# Fitting a nanobody to a charged helix on a PadR regulator

The target is a PadR-family transcription regulator from Bacillota. The site is largely helical and mixes basic, acidic and hydrophobic side chains. Burying a charge costs it the water around it, so a binder must cover the greasy patches while giving the charges suitable partners.

Target sequence: MDEKLIKTYVPMTETAFYILLSLMQPRHGYAITDNVKKMTKNRIVLGPGTIYGSLSKMKKDQLVAIIQEEKNRKIYQITELGKQVLRMEKSRIEELYTNSREASQHDEEGI

Starting nanobody: QVQLVESGGGLVQPGRSLRLSCAASGYILSFLHTAWYRQAPGKQRELVASIFMSGRTKYADSVKGRFTISRDNGKNTVYLQMNSLKPEDTAVYYCNVRFIDYWGQGTQVTVSS

Co-folded model of the target and the binder:
């Protein structure tokens, strides 16, 4: 695995994270928007420009692939490389959260 | 595909030491939360020790002070140093990475007189 790729995506943007999570199942671009909206209870609503830009970049970096093309729709899915990068990012987030919790346990300010 | 291979188990007398190894291919363990688990006959698999990306470690209460988890990034390998072994430590030991759905064969540790 290319170390440059890891530095690009660990950490990754919140947008990239949710797009990769959505693509654990095959989806076209509009369905990604709907899934991210649902997962975040409307906190995150991705616009078309954001979706296209993110998918184009991640496809170029081989984290996602087009698995089917129909008329005017491309169906995307996360690749095995994308899953490995996602696991690395999940591990980073897990440690960040763990450290935050333990700092609060030793601090009576309750944050 | 990812492969995690456990080794270093064996039969030892109580009070002795063993060092287990977990060699990885397809993963870069320095970017992953890696852990050792164990399963004794008739019991559920339990977490023994884990190591985070930063190198921070955590241990089950039953092994604290006796076991040490470590990582050699150059060899892409995670170790479990087991000191002062007790019969209760008898189990098959597995290494695993968080967020994967795969378990290797493990390595048997038997502590008996």
């Amino acid at each position: 695995m290319d170390e440059k790729l890891i530095k690009t995506y660990v950490p990754m943007t919140e947008t990239a994270f949710y797009i990769l999570l959505s693509l654990m199942q095959p989806r076209h671009g509009y369905a990604i928007t709907d899934n991210v909206k649902k997962m975040t209870k409307n906190r995150i609503v991705l616009g078309p420009g954001t979706i296209y830009g993110s998918l184009s970049k991640m496809k170029k970096d081989q984290l996602v692939a087009i698995i089917q093309e129909e008329k005017n729709r491309k169906i995307y899915q996360i690749t095995e490389l994308g899953k490995q990068v996602l696991r690395m990012e999940k591990s980073r987030i897990e440690e960040l959260y763990t450290n935050s919790r333990e700092a609060s346990q030793h601090d009576e300010e309750g944050i | 595909q990812v492969q995690l291979v456990e080794s270093g188990g064996g039969l030892v007398q109580p009070g002795r030491s063993l060092r287990l190894s977990c060699a990885a291919s397809g993963y870069i363990l320095s970017f992953l939360h890696t852990a050792w688990y164990r399963q004794a006959p008739g019991k559920q698999r339990e977490l023994v020790a884990s190591i985070f990306m930063s190198g921070r470690t955590k241990y089950a209460d039953s092994v604290k002070g006796r076991f040490t988890i470590s990582r050699d990034n150059g060899k892409n390998t995670v170790y479990l140093q087991m000191n002062s072994l007790k019969p209760e430590d008898t189990a098959v030991y597995y290494c695993n990475v968080r967020f994967i759905d795969y378990w290797g064969q493990g390595t048997q540790v038997t502590v008996s007189s």

Both chains are numbered sequentially, without an antibody numbering scheme. All structures and binding effects here are computed by a model, not measured. Edits are always on the nanobody, and each variant is compared with the parent, the best design so far.

## 1. M53Q+K58R

In the nanobody's CDR2 loop, M53 lies against the target's S91 and R92, its backbone hydrogen-bonded to E95, while K58 forms a salt bridge with target E102. Predicted binding is essentially unchanged, and the parent stays. Q53 hydrogen-bonds to the backbone of S91 but gives up R92 and E95, and R58 keeps the bridge. The gains and losses may simply cancel.

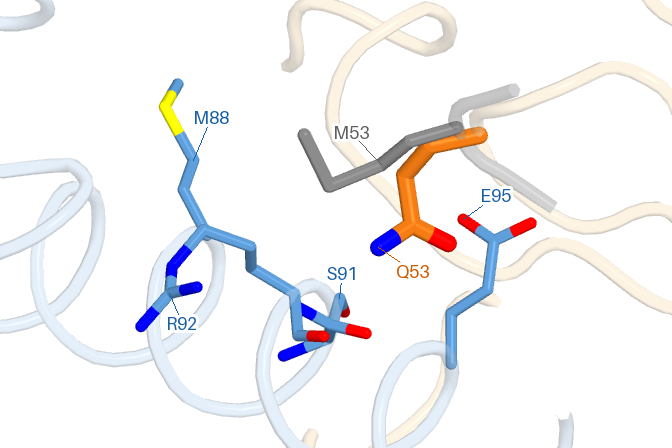
M53Q beside target S91, R92 and E95, with the old side chain gray, the new one orange and target residues blue. Dashes in these pictures mark polar contacts in a single prediction; the text goes by what most predictions agree on, which may be fewer bonds.

## 2. I28E+S54D+R56I

I28, in CDR1, rests on the target's M88. In CDR2, S54 hydrogen-bonds to target E95, and R56 engages N99 and E102. The variant ranks far worse, and the model cannot place it reliably. Putting an acid beside E95 while removing a positive partner of E102 probably creates repulsion, though I28E may also contribute.

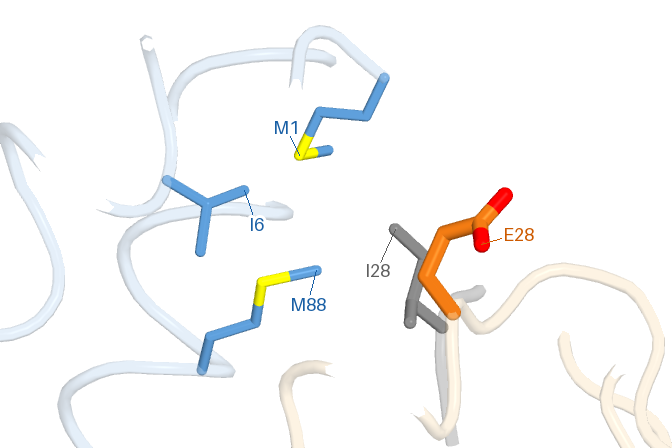
I28E near target M1, I6 and M88.

## 3. G26S

G26, in CDR1, only grazes the target's Q84. The serine variant is predicted to bind more weakly, and its position on the target is uncertain. The contacts do not explain this, but the loop may need a backbone shape that glycine adopts more easily.

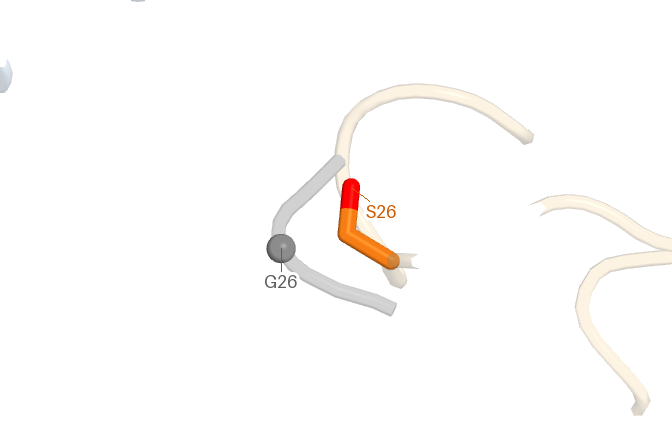
G26S, with no target residue close enough to be drawn.

## 4. G26Q+L32Y+F99W

Besides replacing that glycine, this variant enlarges L32 in CDR1, which contacts the target's R87 and M88, and F99 in CDR3, which lies against K90 and E94 and makes a backbone hydrogen bond to R87. It comes out far behind in the prediction, with no dependable binding geometry. The larger rings may crowd the helix, although losing the glycine could matter too.

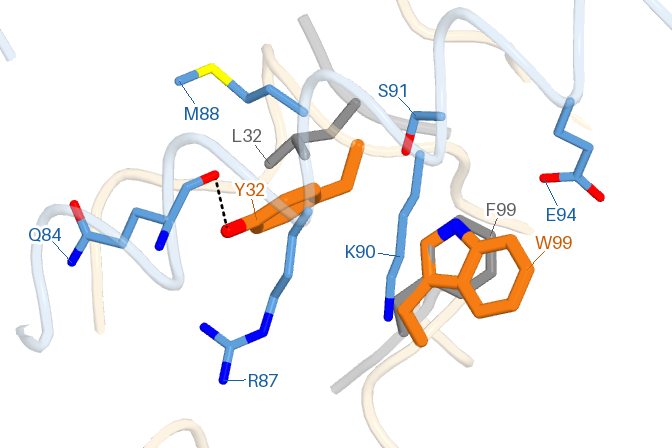
F99W and L32Y around target R87, M88, K90 and E94.

## 5. L32E+K58Y

L32 covers the target's R87 and M88, and K58 pairs with its E102. The modelled interaction gets much weaker, and no clear arrangement emerges. Glutamate might seem a match for R87, but it also brings charge next to the hydrophobic M88, while tyrosine cannot make the salt bridge.

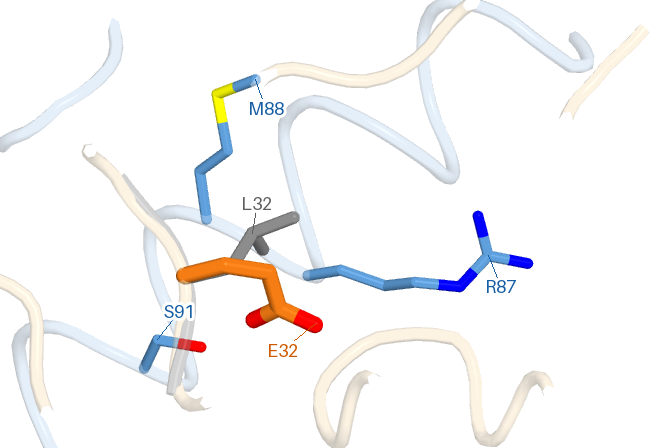
L32E near target R87, M88 and S91, with the variant laid onto the parent's pose.

## 6. L32F+M53R+R56G

These edits replace the side chains facing the target's R87 and M88 (L32), S91 and R92 (M53), and N99 and E102 (R56). Predicted binding is sharply reduced, and the placement is unreliable. R53 would bring a positive charge close to target R92, and G56 has nothing to offer E102. Either could be responsible, as could the bulk of F32.

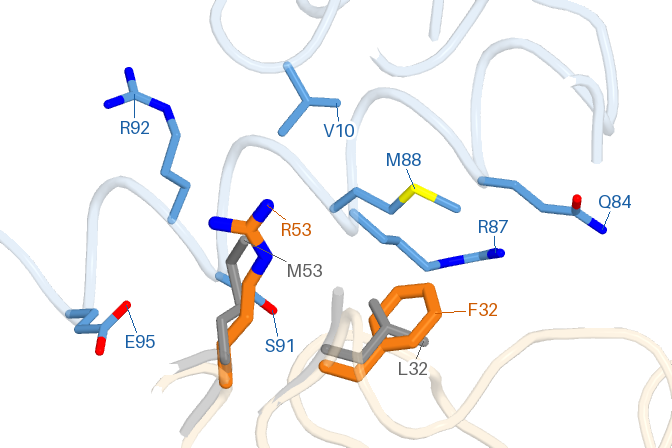
M53R and L32F around target R87, M88, S91 and R92.

## 7. F31Y+M53L

F31, in CDR1, sits against the target's I6 and M88, and M53 against its S91 and R92. This variant ranks better and becomes the parent. Both new side chains keep those contacts, although the backbone bond from position 53 to E95 disappears, and the nanobody's F52 now reaches target E94 and T98. Tyrosine adds a hydroxyl near target E3, and leucine is less flexible than methionine, so either could help.

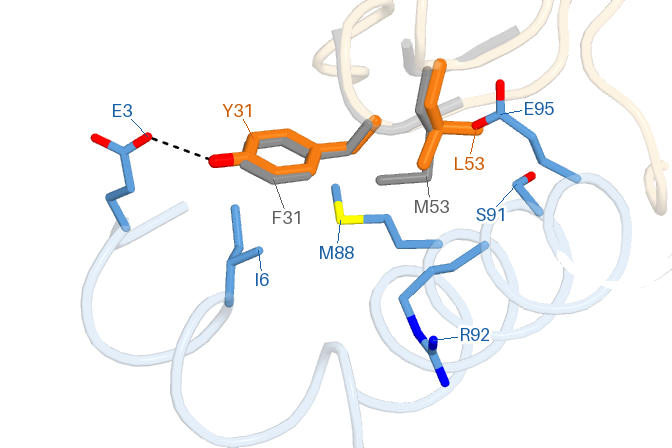
M53L and F31Y with target E3, I6, M88, S91 and R92.

## 8. I100D

I100, in CDR3, leans on the target's R87. With aspartate there, the nanobody is predicted to bind more tightly, and the edit is carried forward. D100 still touches R87 and adds a salt bridge to it. Elsewhere, I28 settles against target M1 and M88, and F99 against S91. This single edit suggests that the basic end of the site rewards an opposite charge.

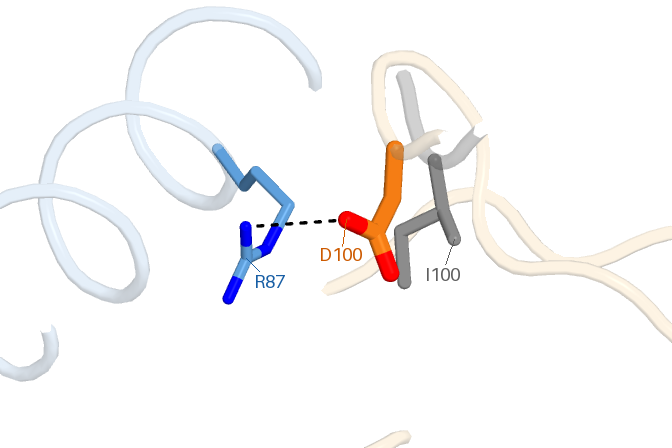
I100D beside target R87.

## 9. L32A

This edit trims the leucine that contacts the target's R87 and M88. The variant ranks worse and is set aside. A32 merely brushes target S91. The nanobody's Y27 picks up Q84, R87 and M88, but the contacts that I28 and F99 have just gained are lost. In this parent, the leucine apparently fills space that helps seat the loops.

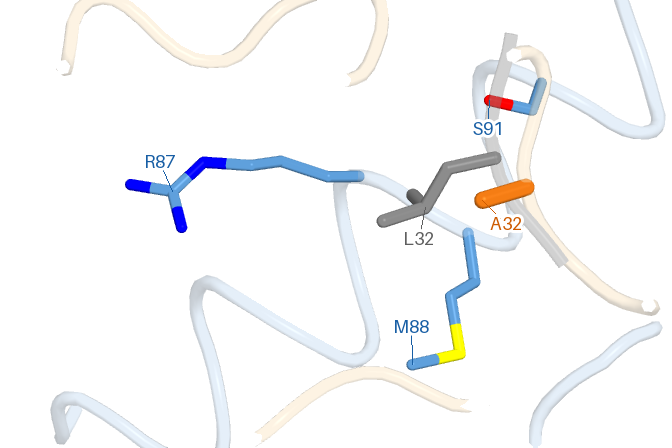
L32A near target R87, M88 and S91.

## 10. L53F+F99L

L53 touches the target's S91 and R92, while F99 spans its K90, S91 and E94. The modelled interaction gets stronger, making this the new parent. F53 keeps its predecessor's contacts and extends to target V10, whereas L99 retains only K90. In CDR1, Y27 gains target R87 and I28 gains Q84, though Y31 loses a hydrogen bond to E3. Extra hydrophobic coverage at V10 is a plausible benefit, but the smaller residue at 99 may also let the loops settle.

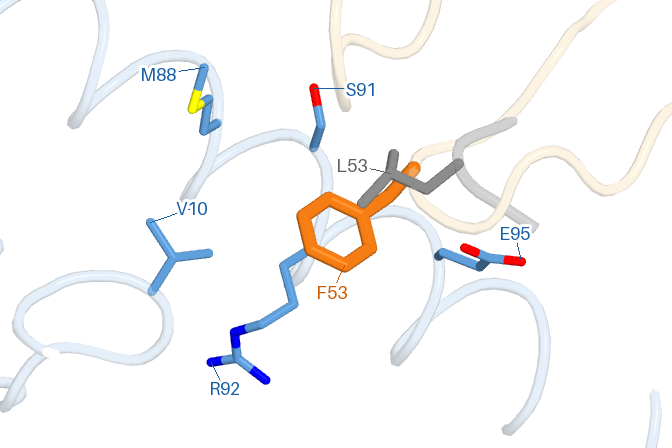
L53F with target V10, S91 and R92.

## 11. Y31L+K58N

Y31 covers the target's I6 and M88, and K58 bridges to its E102. The variant is predicted to bind much more weakly, and the model settles on no clear complex. Leucine offers less surface than the ring and asparagine has no charge, so both ends of the interface may loosen.

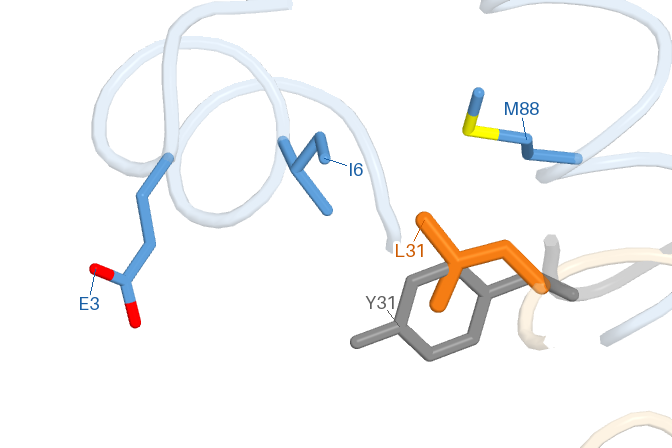
Y31L near target E3, I6 and M88.

## 12. F53K+D100G

F53 lies against the target's V10, S91 and R92, and D100 pairs with its R87. Predicted binding is greatly reduced, leaving no trustworthy contacts to inspect. Glycine removes the salt bridge, and lysine, like arginine earlier, would put a positive charge near R92.

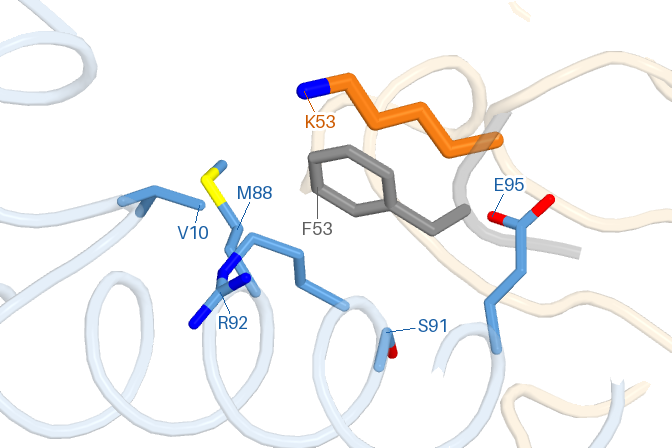
F53K near target V10, S91 and R92.

## 13. F52H+F53Q

F52 rests on the target's E95 and T98, next to F53 on its V10, S91 and R92. This pair of edits ranks far worse, with an uncertain pose. Both make CDR2 more polar, probably weakening its hydrophobic contact. Glutamine at 53 is tolerated in variant 1, but there it replaces methionine and F52 is intact.

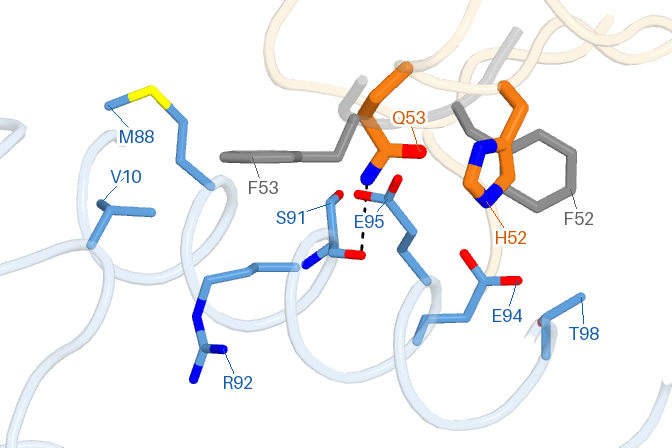
F53Q and F52H around target V10, R92, E95 and T98.

## 14. L32A+F53L

Both side chains shrink: L32 against the target's R87 and M88, and F53 against its V10, S91 and R92. The variant falls far behind in the prediction and cannot be positioned with confidence. Leucine at 53 serves in earlier parents, so the cause may be the combined loss of packing in CDR1 and CDR2.

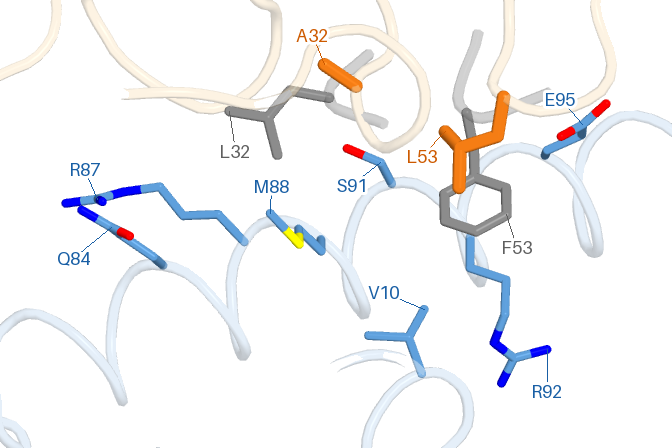
F53L and L32A with target V10, R87, M88 and R92.

## 15. F52E+F53L

Here F52, on the target's E95 and T98, changes together with F53, on its V10, S91 and R92. The modelled interaction becomes far weaker, with no reliable geometry. E52 would face the like charge of E95, and leucine probably gives up the reach to V10.

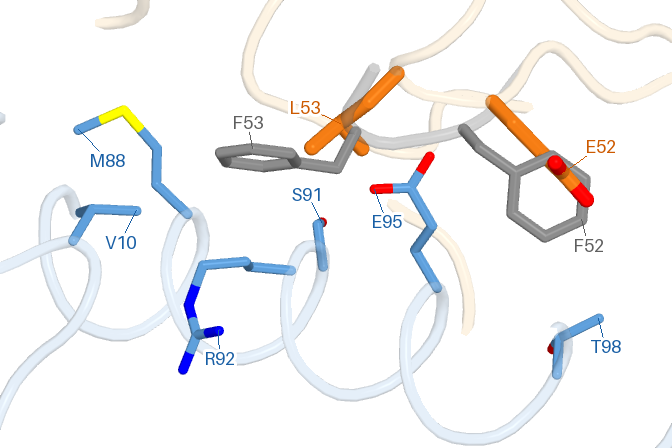
F53L and F52E around target V10, R92, E95 and T98.

## 16. S30G+F53W+S54G

S30, in CDR1, makes only glancing contact with the target's M88. F53 covers target V10, S91 and R92, and S54 hydrogen-bonds to E95 through both backbone and side chain. The variant ranks much worse, and its docking is doubtful. Tryptophan may be too large, while the glycines remove hydroxyls and could make the loops floppier.

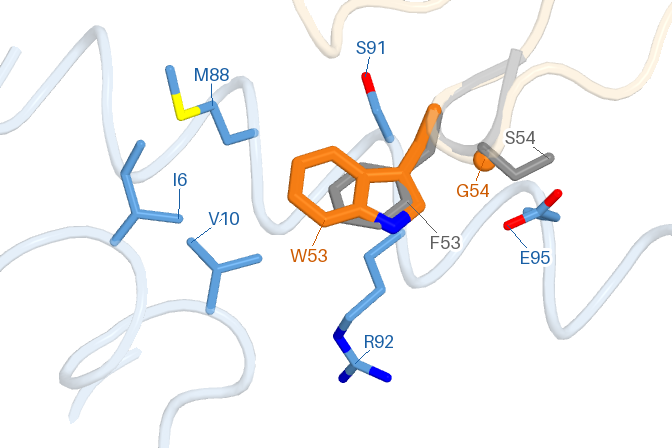
F53W and S54G near target V10, R92 and E95.

## 17. L32A+Y59F+L99V

L32 contacts the target's R87 and M88, L99 touches its K90, and Y59, in CDR2, has no steady target contact. Predicted binding is improved, and all three edits are kept. A32 only skims target S91, F59 stays out of contact, and V99 meets both K90 and E94. The backbones of the nanobody's G26 and Y31 gain hydrogen bonds to target R87 and S91 respectively, and D100 forms a salt bridge with K90.

Since L32A alone ranks worse in variant 9, its effect seems to depend on context. Small side chains at both 32 and 99 may let the loops approach the helix more closely, though no variant isolates this.

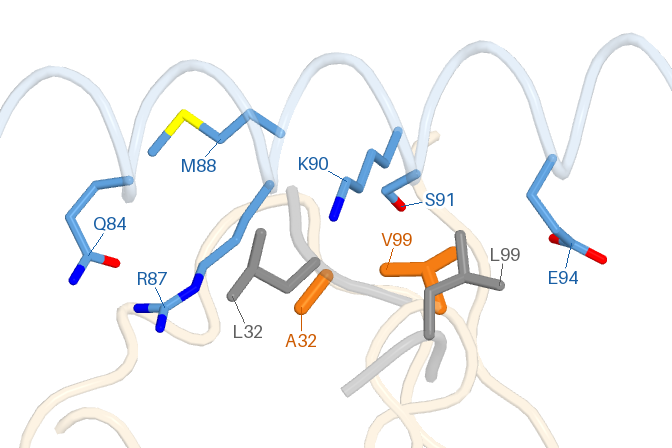
L99V and L32A around target R87, M88, K90, S91 and E94.

## What the predictions favor

Variant 17 is the best design overall. It carries F31Y+L32A+M53F+Y59F+F99V+I100D, ranks far better than the starting nanobody, and has a confidently modelled interface.

Final nanobody: QVQLVESGGGLVQPGRSLRLSCAASGYILSYAHTAWYRQAPGKQRELVASIFFSGRTKFADSVKGRFTISRDNGKNTVYLQMNSLKPEDTAVYYCNVRVDDYWGQGTQVTVSS

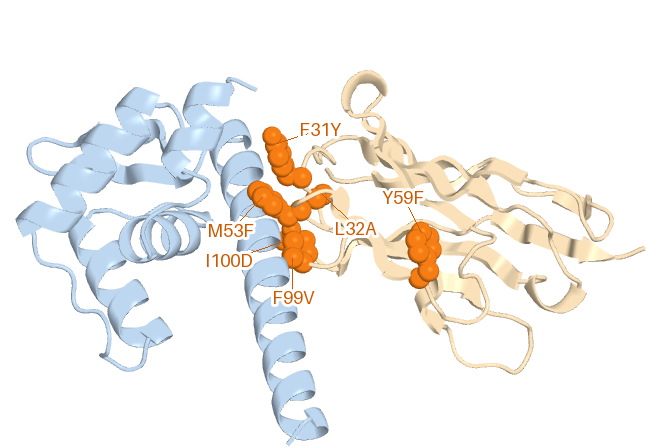
The final complex, with the target pale blue, the nanobody pale orange and side chains that differ from the start as orange spheres.

The predictions favor a binder that mirrors the charges along the helix. An acid at nanobody position 100 suits the target's R87 and K90, and is the only gain traced to a single edit. At the acidic end, R56 and a basic residue at 58 meet target E102, while S54 and H33 hydrogen-bond to target E95 and E94 respectively.

Hydrophobic side chains fill out the interface: I28 on target M88, an aromatic ring at 31 on I6 and M88, F52 along E95, and F53 across V10, S91 and R92. Glycine is favored at 26, where the backbone bonds to target Q84 and R87. Compact residues at 32 and 99 do well together, although trimming 32 alone does not.

Most losing variants combine edits and lack a reliable structure, so the warnings are inferences. The predictions argue against acids at 52 or 54 near target E95, positive charges at 53 near target R92, bulky rings at 32, tryptophan at 53 or 99, and removing the charges at 56, 58 or 100.